The target is a cold shock domain-containing protein from Pseudomonas.

Target sequence: MNDLLQGRVAWFDTDQAFGCILGANGVSFLLQGRHLLDPGTPPCRGQVYQFKPVYRKNAWWALQASPLLPLPDELTVGVPDDHPN

Starting antibody Fv, with heavy chain (HC) and light chain (LC) each numbered sequentially: VH: EVQLVESGGGLVQPGGSLKLSCAASGFTFSDFAINWVRQAPGKGLEWVARILSEIPDYDTYYADSVKDRFTISRDDSKNTAYLQMNNLKTEDTAVYYCARKSDGINSGFQYWGQGTLVTVSS VL: QTVVTQEPSLTVSPGGTVTLTCGSSTGAITTGNVVNWVQQKPGQAPRGLIGSTDIRLSGTPARFSGSLLGGKAALTLSGVQPEDEAEYYCLLVFVNNSVFGGGTKLTVL

Computed backbone of the complex, before any changes:
């Protein structure tokens, strides 16, 4: 998977360094603190993030995750082309 | 009742080592990250280290002032977190607290132990 | 390195209102930051008051409220009681560290 996706942070617990991004296609992506490009900027609910989707351990994960620089807009969700299937 | 009890403090010479324990009860220990926070005599609070829970990955983080000298760990079967302190310096003299966040997301250090005193002096 | 700055001391009369502030050396504190407030009375362990900038933790009296004010985090005590005399720390929480301010000693006279 080389394409970056976008989604909104559904929740992130900074003390637990764990959360979830909801992609525009309705797929949930797990987010770990170790996969943040800037761990000094905690994700918060509603922020739009760009990430590399990776499937492993029977779940989707958000790797190389970073916020898009505009502040979160609840109306703005990244919508990559859906699966070829 | 959530309880955290620190132990293992004492007097140690500079360059020495000490291992602190944080014994937890009253909650599912394996679900929570554990933090160490210290307070030098007459000074403010300083965050020292954090160890994450098994989910996501048991990652550890350290303040720059203790990095490479201190190691945080946990044994979930014993409901206990640890702080191994090596190459101690006089500026490490402090009361050491362990702390756990409140329930809920990003909700702050609600639960604290009573602390254990570490004195580093010649 | 992030430095978190608080007023060293403040004085308030019983029943009065006081606001403590918390600033960051790296820029304005915004809704994207995670801010906690912690109370410590003399000779006691710290006690959490506020998480997520404005969420009162269990056991925190309603007279305490957290907010953002002019690029800083703020803790407002309305109707201050004598037992509120304490040291108050703000804490900025990041994934890879957490940073306490220097603390504000609140005197109730």
């Amino acid at each position: 998977m080389n394409d970056l996706l976008q989604g909104r942070v559904a929740w992130f617990d900074t003390d637990q360094a764990f959360g979830c991004i909801l992609g525009a296609n309705g797929v949930s992506f797990l987010l770990q603190g170790r996969h943040l490009l800037d761990p000094g900027t905690p994700p918060c609910r509603g922020q739009v993030y760009q990430f590399k989707p990776v499937y492993r351990k029977n779940a989707w994960w958000a790797l190389q995750a970073s916020p898009l620089l505009p502040l979160p807009d609840e109306l703005t969700v990244g919508v990559p082309d859906d699966h070829p299937n | 009742e959530v309880q955290l009890v620190e132990s293992g403090g004492g007097l140690v010479q500079p360059g020495g080592s000490l291992k602190l324990s944080c014994a937890a009860s009253g909650f599912t220990f394996s679900d929570f990250a554990i933090n160490w926070v210290r307070q030098a005599p007459g000074k403010g609070l300083e965050w020292v280290a954090r160890i994450l829970s098994e989910i996501p990955d048991y990652d550890t983080y350290y303040a720059d002032s203790v990095k490479d000298r201190f190691t945080i760990s946990r044994d979930d079967s014993k409901n206990t977190a640890y702080l191994q302190m090596n190459n101690l310096k006089t500026e490490d003299t402090a009361v050491y607290y362990c702390a756990r966040k409140s329930d809920g997301i990003n909700s702050g250090f609600q639960y604290w132990g009573q602390g254990t005193l570490v004195t580093v002096s010649s | 390195q992030t430095v978190v700055t608080q007023e060293p001391s403040l004085t308030v009369s019983p029943g009065g209102t006081v606001t403590l502030t918390c600033g960051s050396s790296t820029g304005a504190i915004t809704t994207g930051n995670v801010v906690n407030w912690v109370q410590q009375k003399p000779g006691q362990a710290p006690r959490g008051l506020i998480g997520s900038t404005d969420i009162r933790l269990s056991g925190t009296p309603a007279r305490f409220s957290g907010s953002l004010l002019g690029g800083k985090a703020a803790l407002t005590l309305s109707g201050v009681q004598p037992e509120d005399e304490a040291e108050y720390y703000c804490l900025l929480v990041f994934v890879n560290n957490s940073v306490f301010g220097g603390g504000t000693k609140l005197t109730v006279l």

Every structure and effect reported here is computed rather than measured.

## Candidate 1

LC p.Val34Asp puts a charge in CDR-L1, where valine only grazes target Thr14. Relative to the starting working design, the swap gives a poorer predicted binder. The aspartate stays just as peripheral, and LC Phe94 loses its packing against target Pro42. The carboxylate may pay a desolvation cost without finding a partner.

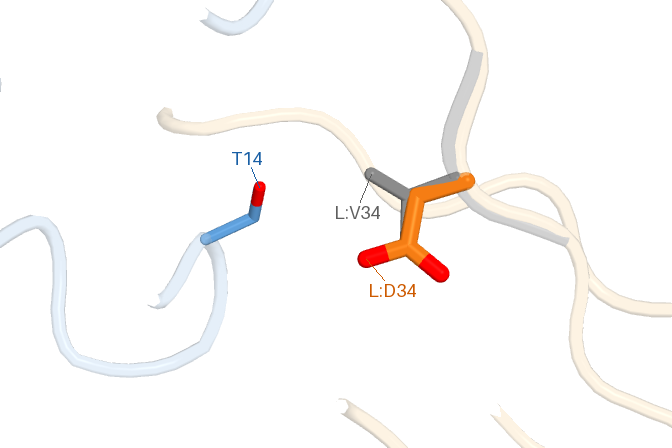
LC p.Val34Asp beside target Thr14, with the old side chain gray, the new one orange and the target blue. Each close-up shows one of several predicted models, with close polar atoms joined by dashes; the text counts only contacts that most of the models share.

## Candidate 2

HC p.Leu52Glu replaces a CDR-H2 leucine that rests against target Gln16 and Ala17. The predicted affinity trails that of the working design by a wide margin. No reliable binding pose emerges, so new contacts are unknown. An acid probably fits badly at this packing site, close to target Asp15.

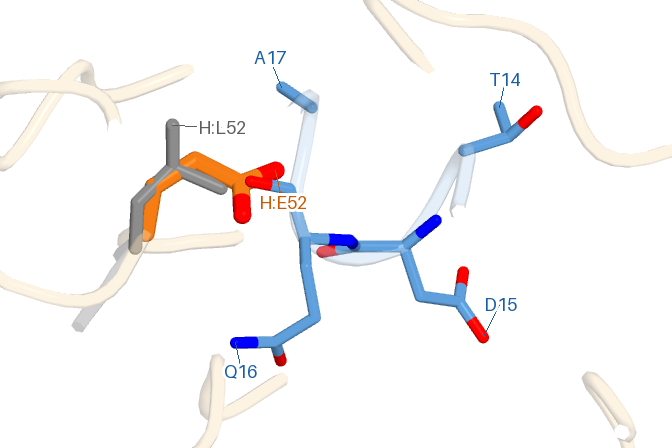
HC p.Leu52Glu laid onto the earlier pose, with target Asp15, Gln16 and Ala17.

## Candidate 3

HC p.Asp59Asn neutralizes a CDR-H2 residue salt-bridged to target Arg34, while LC p.Val95Ser replaces a CDR-L3 valine nestled among target Phe12, Gly33, Leu36 and Pro39. Together, the swaps hurt modelled binding. The asparagine scarcely reaches Arg34, and the serine makes only a hydrogen bond to the Pro39 backbone. The lost charge pair and nonpolar packing likely outweigh a new hydrogen bond from HC Asn35 to target Asp15.

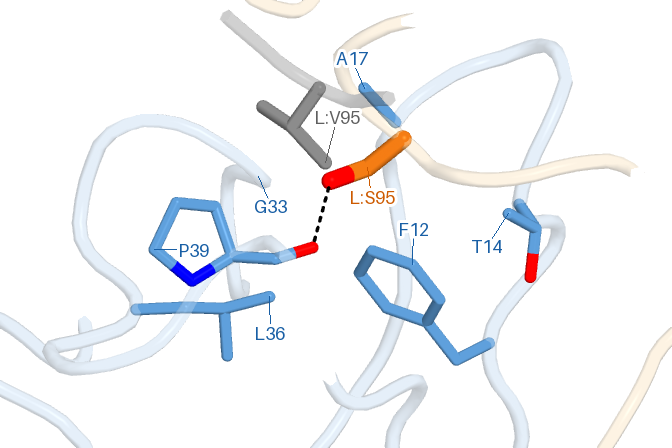
LC p.Val95Ser with target Phe12, Gly33, Leu36 and Pro39.

## Candidate 4

HC p.Ile105Trp enlarges a CDR-H3 residue lying against target Trp11 and Asp13. Compared with the working design, the Fv becomes a poorer predicted binder. Tryptophan keeps both contacts, reaches target His83 and hydrogen-bonds to target Asn85, so the contacts do not explain the decline.

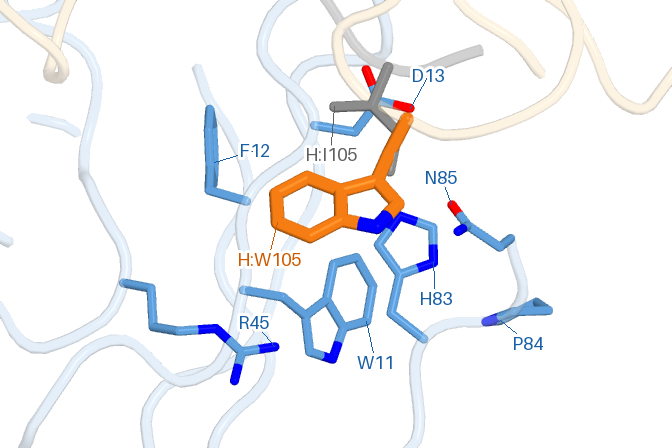
HC p.Ile105Trp with target Trp11, Asp13, His83 and Asn85.

## Candidate 5

HC p.Pro56Asp replaces a CDR-H2 proline seated on target Phe18 and Gln32, and LC p.Val34Tyr enlarges the valine near target Thr14. The computed affinity falls far below that of the working design. The Fv cannot be placed with confidence. A charge beside the Phe18 ring or crowding by the tyrosine could be responsible.

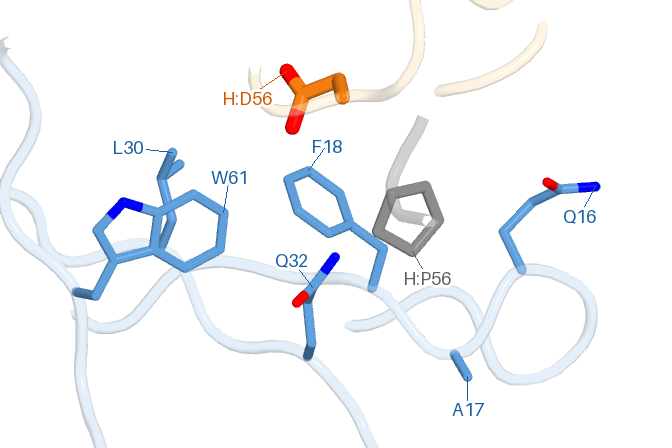
HC p.Pro56Asp with target Phe18, Gln32 and Trp61.

## Candidate 6

HC p.Arg50Asn removes a CDR-H2 arginine in marginal contact with target Asp15, and LC p.Val95Phe enlarges the valine between target Phe12 and Pro39. The pair severely hurts predicted binding. No dependable complex results. Losing a positive charge near an acid and forcing a ring into a valine-sized space are both plausible causes.

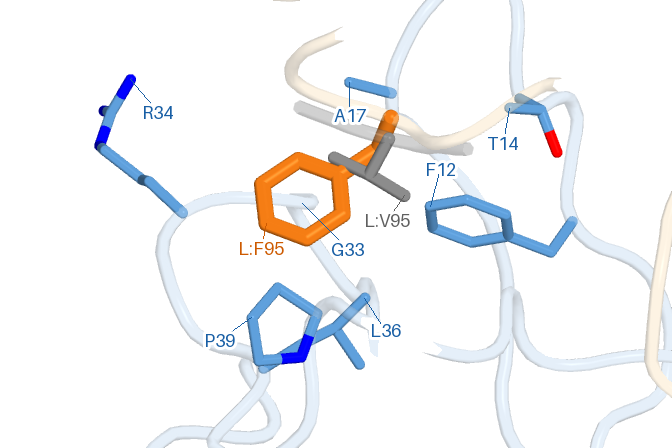
LC p.Val95Phe with target Phe12, Gly33, Leu36 and Pro39.

## Candidate 7

HC p.Lys101Asp reverses the charge of a CDR-H3 lysine that pairs with target Asp13 and lies along Asp15 and Gln16. Alongside it, LC p.Val95Ile extends the valine facing target Phe12 and Pro39. Against the working design, this is a far poorer predicted binder, and its pose is uncertain. Repulsion from the target's aspartates is the likelier cause, although neither swap is tested alone.

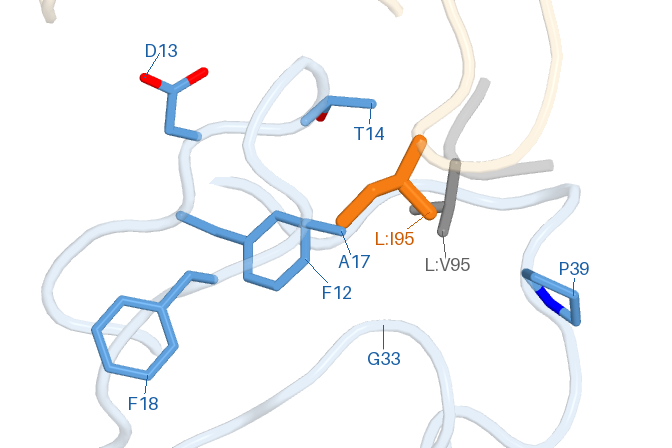
LC p.Val95Ile laid onto the earlier pose, with target Phe12, Gly33 and Pro39.

## Candidate 8

HC p.Asp57Thr removes a CDR-H2 carboxylate that hydrogen-bonds to target Gln32 and pairs with Arg34, while HC p.Ile105Leu reshapes the residue on target Trp11 and Asp13. The expected affinity trails that of the working design. Leucine keeps both partners, whereas threonine only brushes Gln32 and Arg34, suggesting that the lost polar bonds matter more.

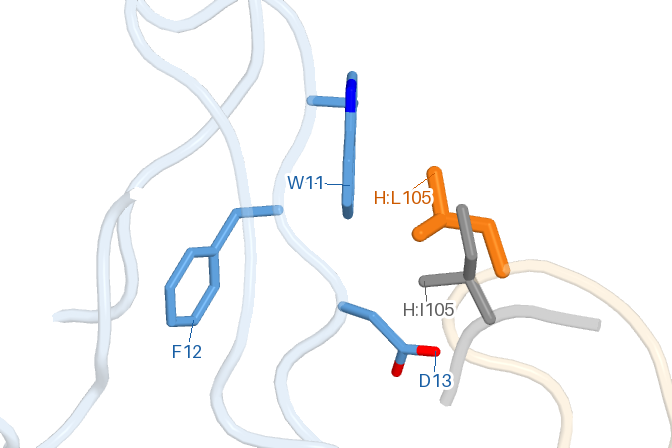
HC p.Ile105Leu with target Trp11, Phe12 and Asp13.

## Candidate 9

HC p.Leu52Phe substitutes an aromatic ring for the leucine on target Gln16 and Ala17. The swap greatly hurts modelled binding and leaves no trustworthy pose. Since glutamate also fares badly here, the site seems to need leucine's size and shape as well as its nonpolar character.

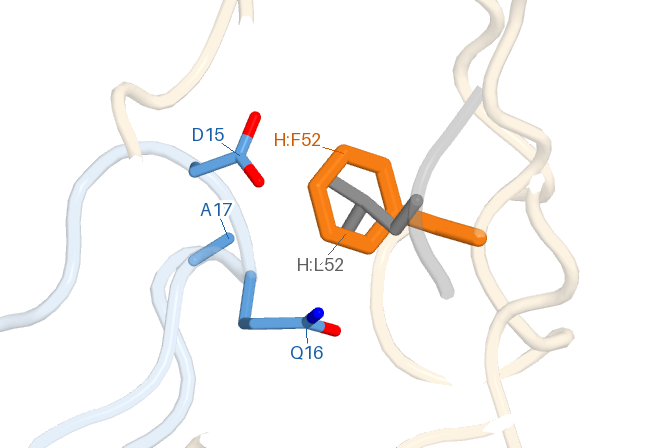
HC p.Leu52Phe with target Asp15, Gln16 and Ala17.

## Candidate 10

HC p.Phe109Tyr adds a hydroxyl to a CDR-H3 ring that just reaches target Asp15, and LC p.Gly32Arg replaces a CDR-L1 glycine skimming target Pro42 and Cys44. The result is a better predicted binder than the working design, and both swaps are carried forward.

The tyrosine packs against Asp15 and hydrogen-bonds to it, while the arginine lies against Cys44. HC Asn35 also bonds to Asp15, and HC Arg50 and LC Val93 close around it. HC Ser53, Pro56 and Asp57 lose interactions with target Gln16, Phe18 and Gln32, respectively. A better-satisfied Asp15 carboxylate may explain the gain, but either swap could contribute.

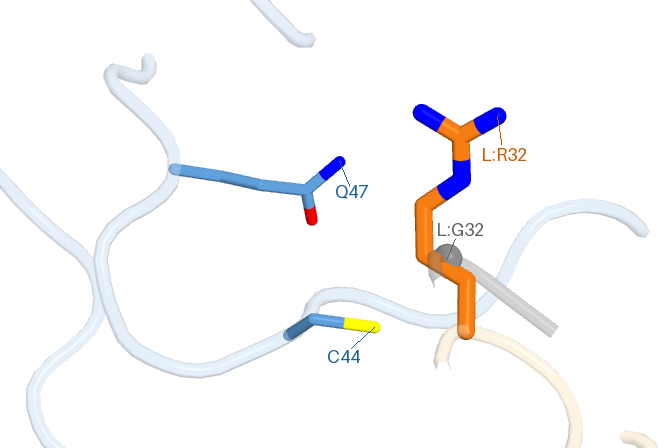
LC p.Gly32Arg with target Cys44 and Gln47.

## Candidate 11

HC p.Ile105Tyr places a phenol where isoleucine meets target Trp11 and Asp13. The predicted affinity lags far behind that of the new working design. Tyrosine contacts target Trp11 and His83 but leaves Asp13, and HC Asn35 and Arg50 lose their hold on target Asp15. Taken with the tryptophan result, this suggests that large rings fit poorly here.

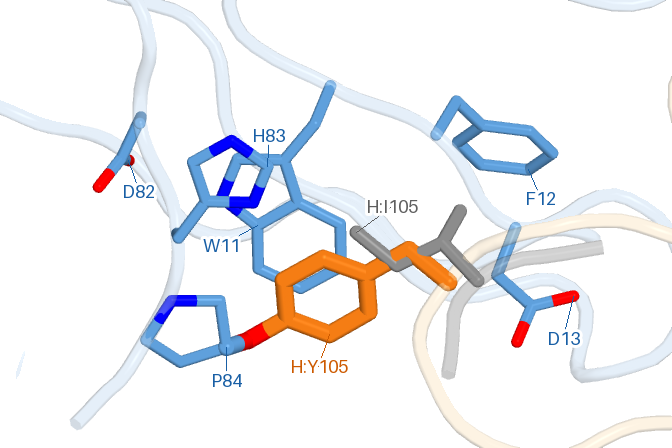
HC p.Ile105Tyr with target Trp11, Asp13 and His83.

## Candidate 12

LC p.Thr31Ser in CDR-L1 and LC p.Asn97Gly in CDR-L3 shrink two residues with no persistent target contact. The swaps help computed binding and join the working design. The serine lightly touches target Thr76 and Val77, and the glycine still has no stable partner.

Elsewhere, HC Ala33 meets target Asp15, and HC Ser53 and Pro56 regain target Gln16 and Phe18, while HC Asp57 loses a salt bridge to target Lys57. The benefit is probably indirect, perhaps through altered loop conformation.

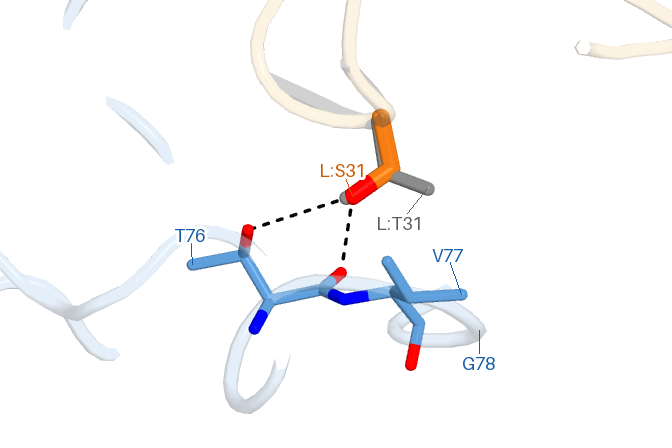
LC p.Thr31Ser with target Thr76, Val77 and Gly78.

## Candidate 13

HC p.Phe32Glu replaces a CDR-H1 ring at the edge of target Gln16, and HC p.Asp59Trp replaces an acid paired with target Arg34. Relative to the working design, the swaps yield a poorer predicted binder. The glutamate hydrogen-bonds to Gln16, but HC Asp31 and Ser53 stop doing so. Tryptophan rests on Arg34 without balancing its charge. As in candidate 3, the missing salt bridge may contribute.

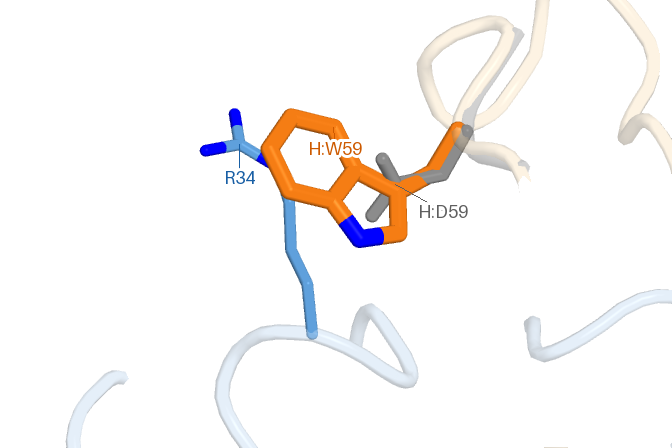
HC p.Asp59Trp with target Arg34.

## Candidate 14

HC p.Pro56Val exchanges the proline on target Phe18 and Gln32 for another small nonpolar residue. The predicted affinity exceeds that of the working design, and the swap is kept. Valine preserves both contacts and adds a backbone hydrogen bond to Gln32. Neighbouring HC Ile55 gains packing with target Trp61 and a backbone hydrogen bond to target Lys57.

HC Ala33 also settles against target Gln16, although HC Ser53 loses its bond there and LC Phe94 leaves target Gly40. Removing the proline ring frees a backbone amide and plausibly lets CDR-H2 fit more closely.

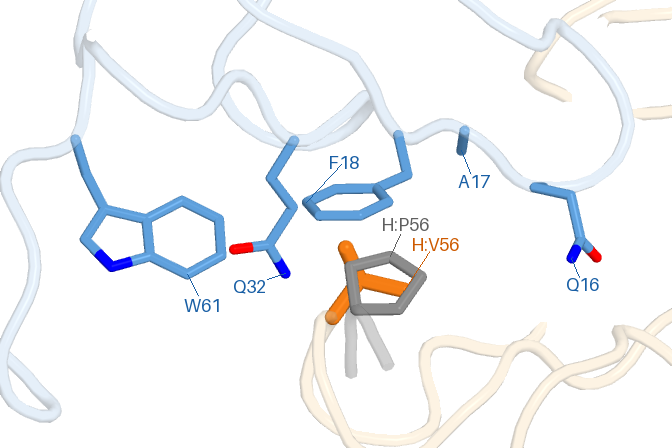
HC p.Pro56Val with target Phe18, Gln32 and Trp61.

## Candidate 15

HC p.Leu52Phe again replaces the leucine on target Gln16 and Ala17, now with HC p.Glu54Tyr at a CDR-H2 position that grazes target Lys57. The combination sharply hurts predicted binding. The tyrosine remains peripheral. Phenylalanine keeps leucine's contacts and extends to target Asp15, which loses its bond to HC Asn35 and its packing with HC Arg50. The ring, already costly alone, probably disrupts this polar site.

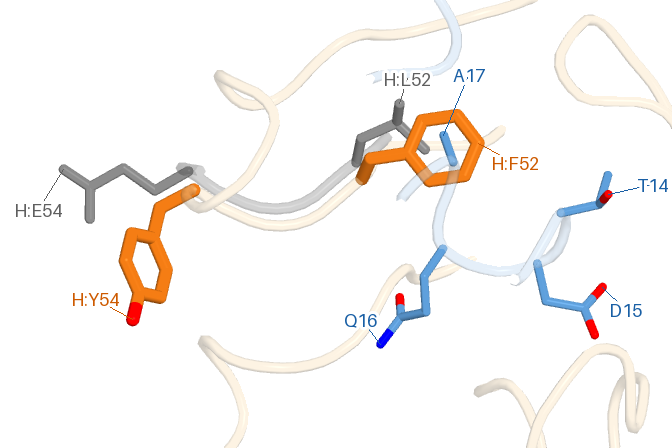
HC p.Leu52Phe and p.Glu54Tyr with target Asp15, Gln16 and Ala17.

## Candidate 16

HC p.Asn106Leu replaces a CDR-H3 asparagine that hydrogen-bonds to the backbone of target Phe12 and Thr14 and, through its own backbone, to target Asp13. The Fv is a poorer predicted binder than the working design. Leucine makes no lasting contact, presumably because its side chain cannot hydrogen-bond. Target Asp15 gains bonds to HC Ser107 and Gly108 but loses interactions with HC Asn35 and Arg50.

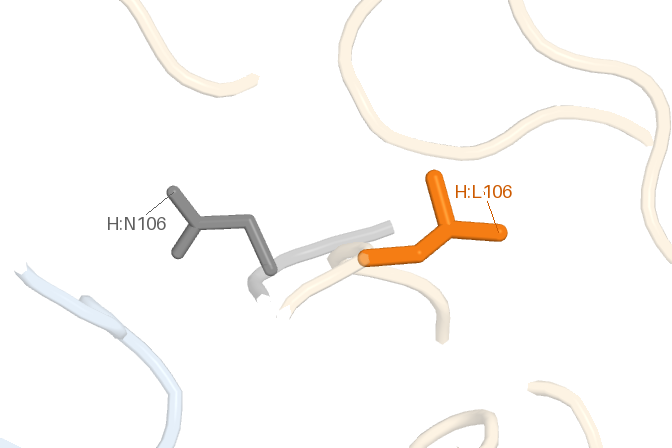
HC p.Asn106Leu, with the old binder laid onto the new pose.

## Candidate 17

HC p.Val56Pro and HC p.Tyr109Phe restore two starting residues, replacing the valine on target Phe18 and Gln32 and the tyrosine bonded to target Asp15. The modelled affinity falls far short of the working design's. Proline retains the packing but lacks the backbone bond to Gln32. Phenylalanine does not hold Asp15, which also loses interactions with HC Asn35 and Arg50. New backbone bonds to Asp15 from HC Ser107 and Gly108 apparently cannot compensate.

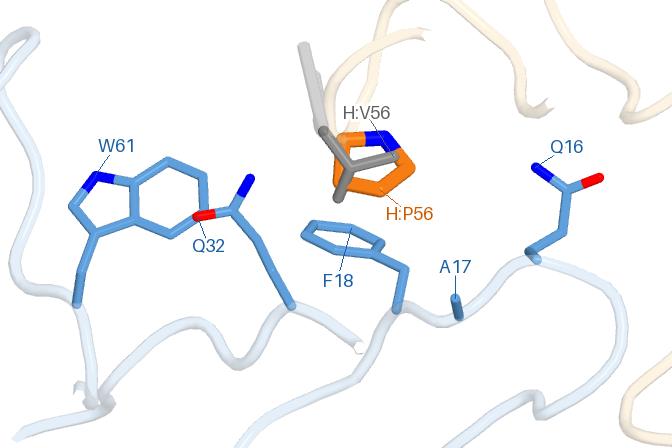
HC p.Val56Pro with target Phe18, Gln32 and Trp61.

## Final design

Candidate 14 is the best overall and is predicted to bind far better than the start. It carries HC p.Pro56Val and p.Phe109Tyr with LC p.Thr31Ser, p.Gly32Arg and p.Asn97Gly.

Final sequence: VH: EVQLVESGGGLVQPGGSLKLSCAASGFTFSDFAINWVRQAPGKGLEWVARILSEIVDYDTYYADSVKDRFTISRDDSKNTAYLQMNNLKTEDTAVYYCARKSDGINSGYQYWGQGTLVTVSS VL: QTVVTQEPSLTVSPGGTVTLTCGSSTGAITSRNVVNWVQQKPGQAPRGLIGSTDIRLSGTPARFSGSLLGGKAALTLSGVQPEDEAEYYCLLVFVNGSVFGGGTKLTVL

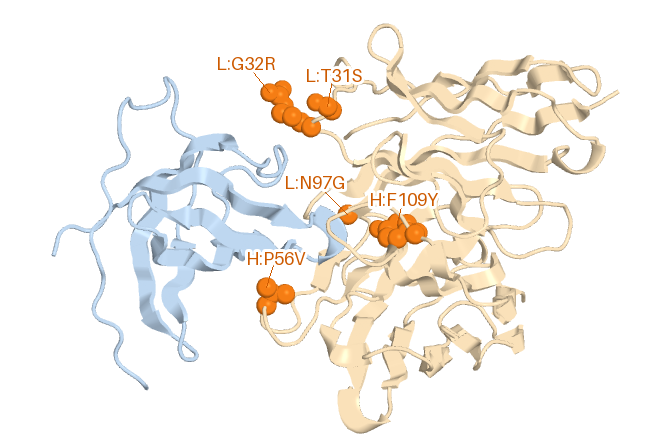
The final complex, with the target pale blue, the binder pale orange and side chains that differ from the start as orange spheres.

## What the predictions favor

The predictions favor positive charges and hydrogen-bond donors around the target's acidic stretch: HC Lys101 at Asp13, and HC Asn35, Arg50 and Tyr109 at Asp15. HC Asn106 supplies an amide for the adjacent target backbone. Opposite target Arg34, acids at HC 57 and 59 appear preferable, although each is replaced only alongside another swap.

At the packing sites, compact aliphatic side chains fare best: HC Leu52 on target Gln16 and Ala17, HC Ile105 on target Trp11, LC Val95 between target Phe12 and Pro39, and HC Val56 on target Phe18, with its backbone free to hydrogen-bond. LC Ser31, Arg32 and Gly97 accompany predicted gains, but their individual roles are unresolved.

The predictions argue against aromatic rings at HC 52 and 105, acids at HC 52 and LC 34, a nonpolar residue at HC 106 and, less certainly, acids at HC 56 and 101. Added contact alone is a poor guide, especially when it disturbs the polar network around target Asp15.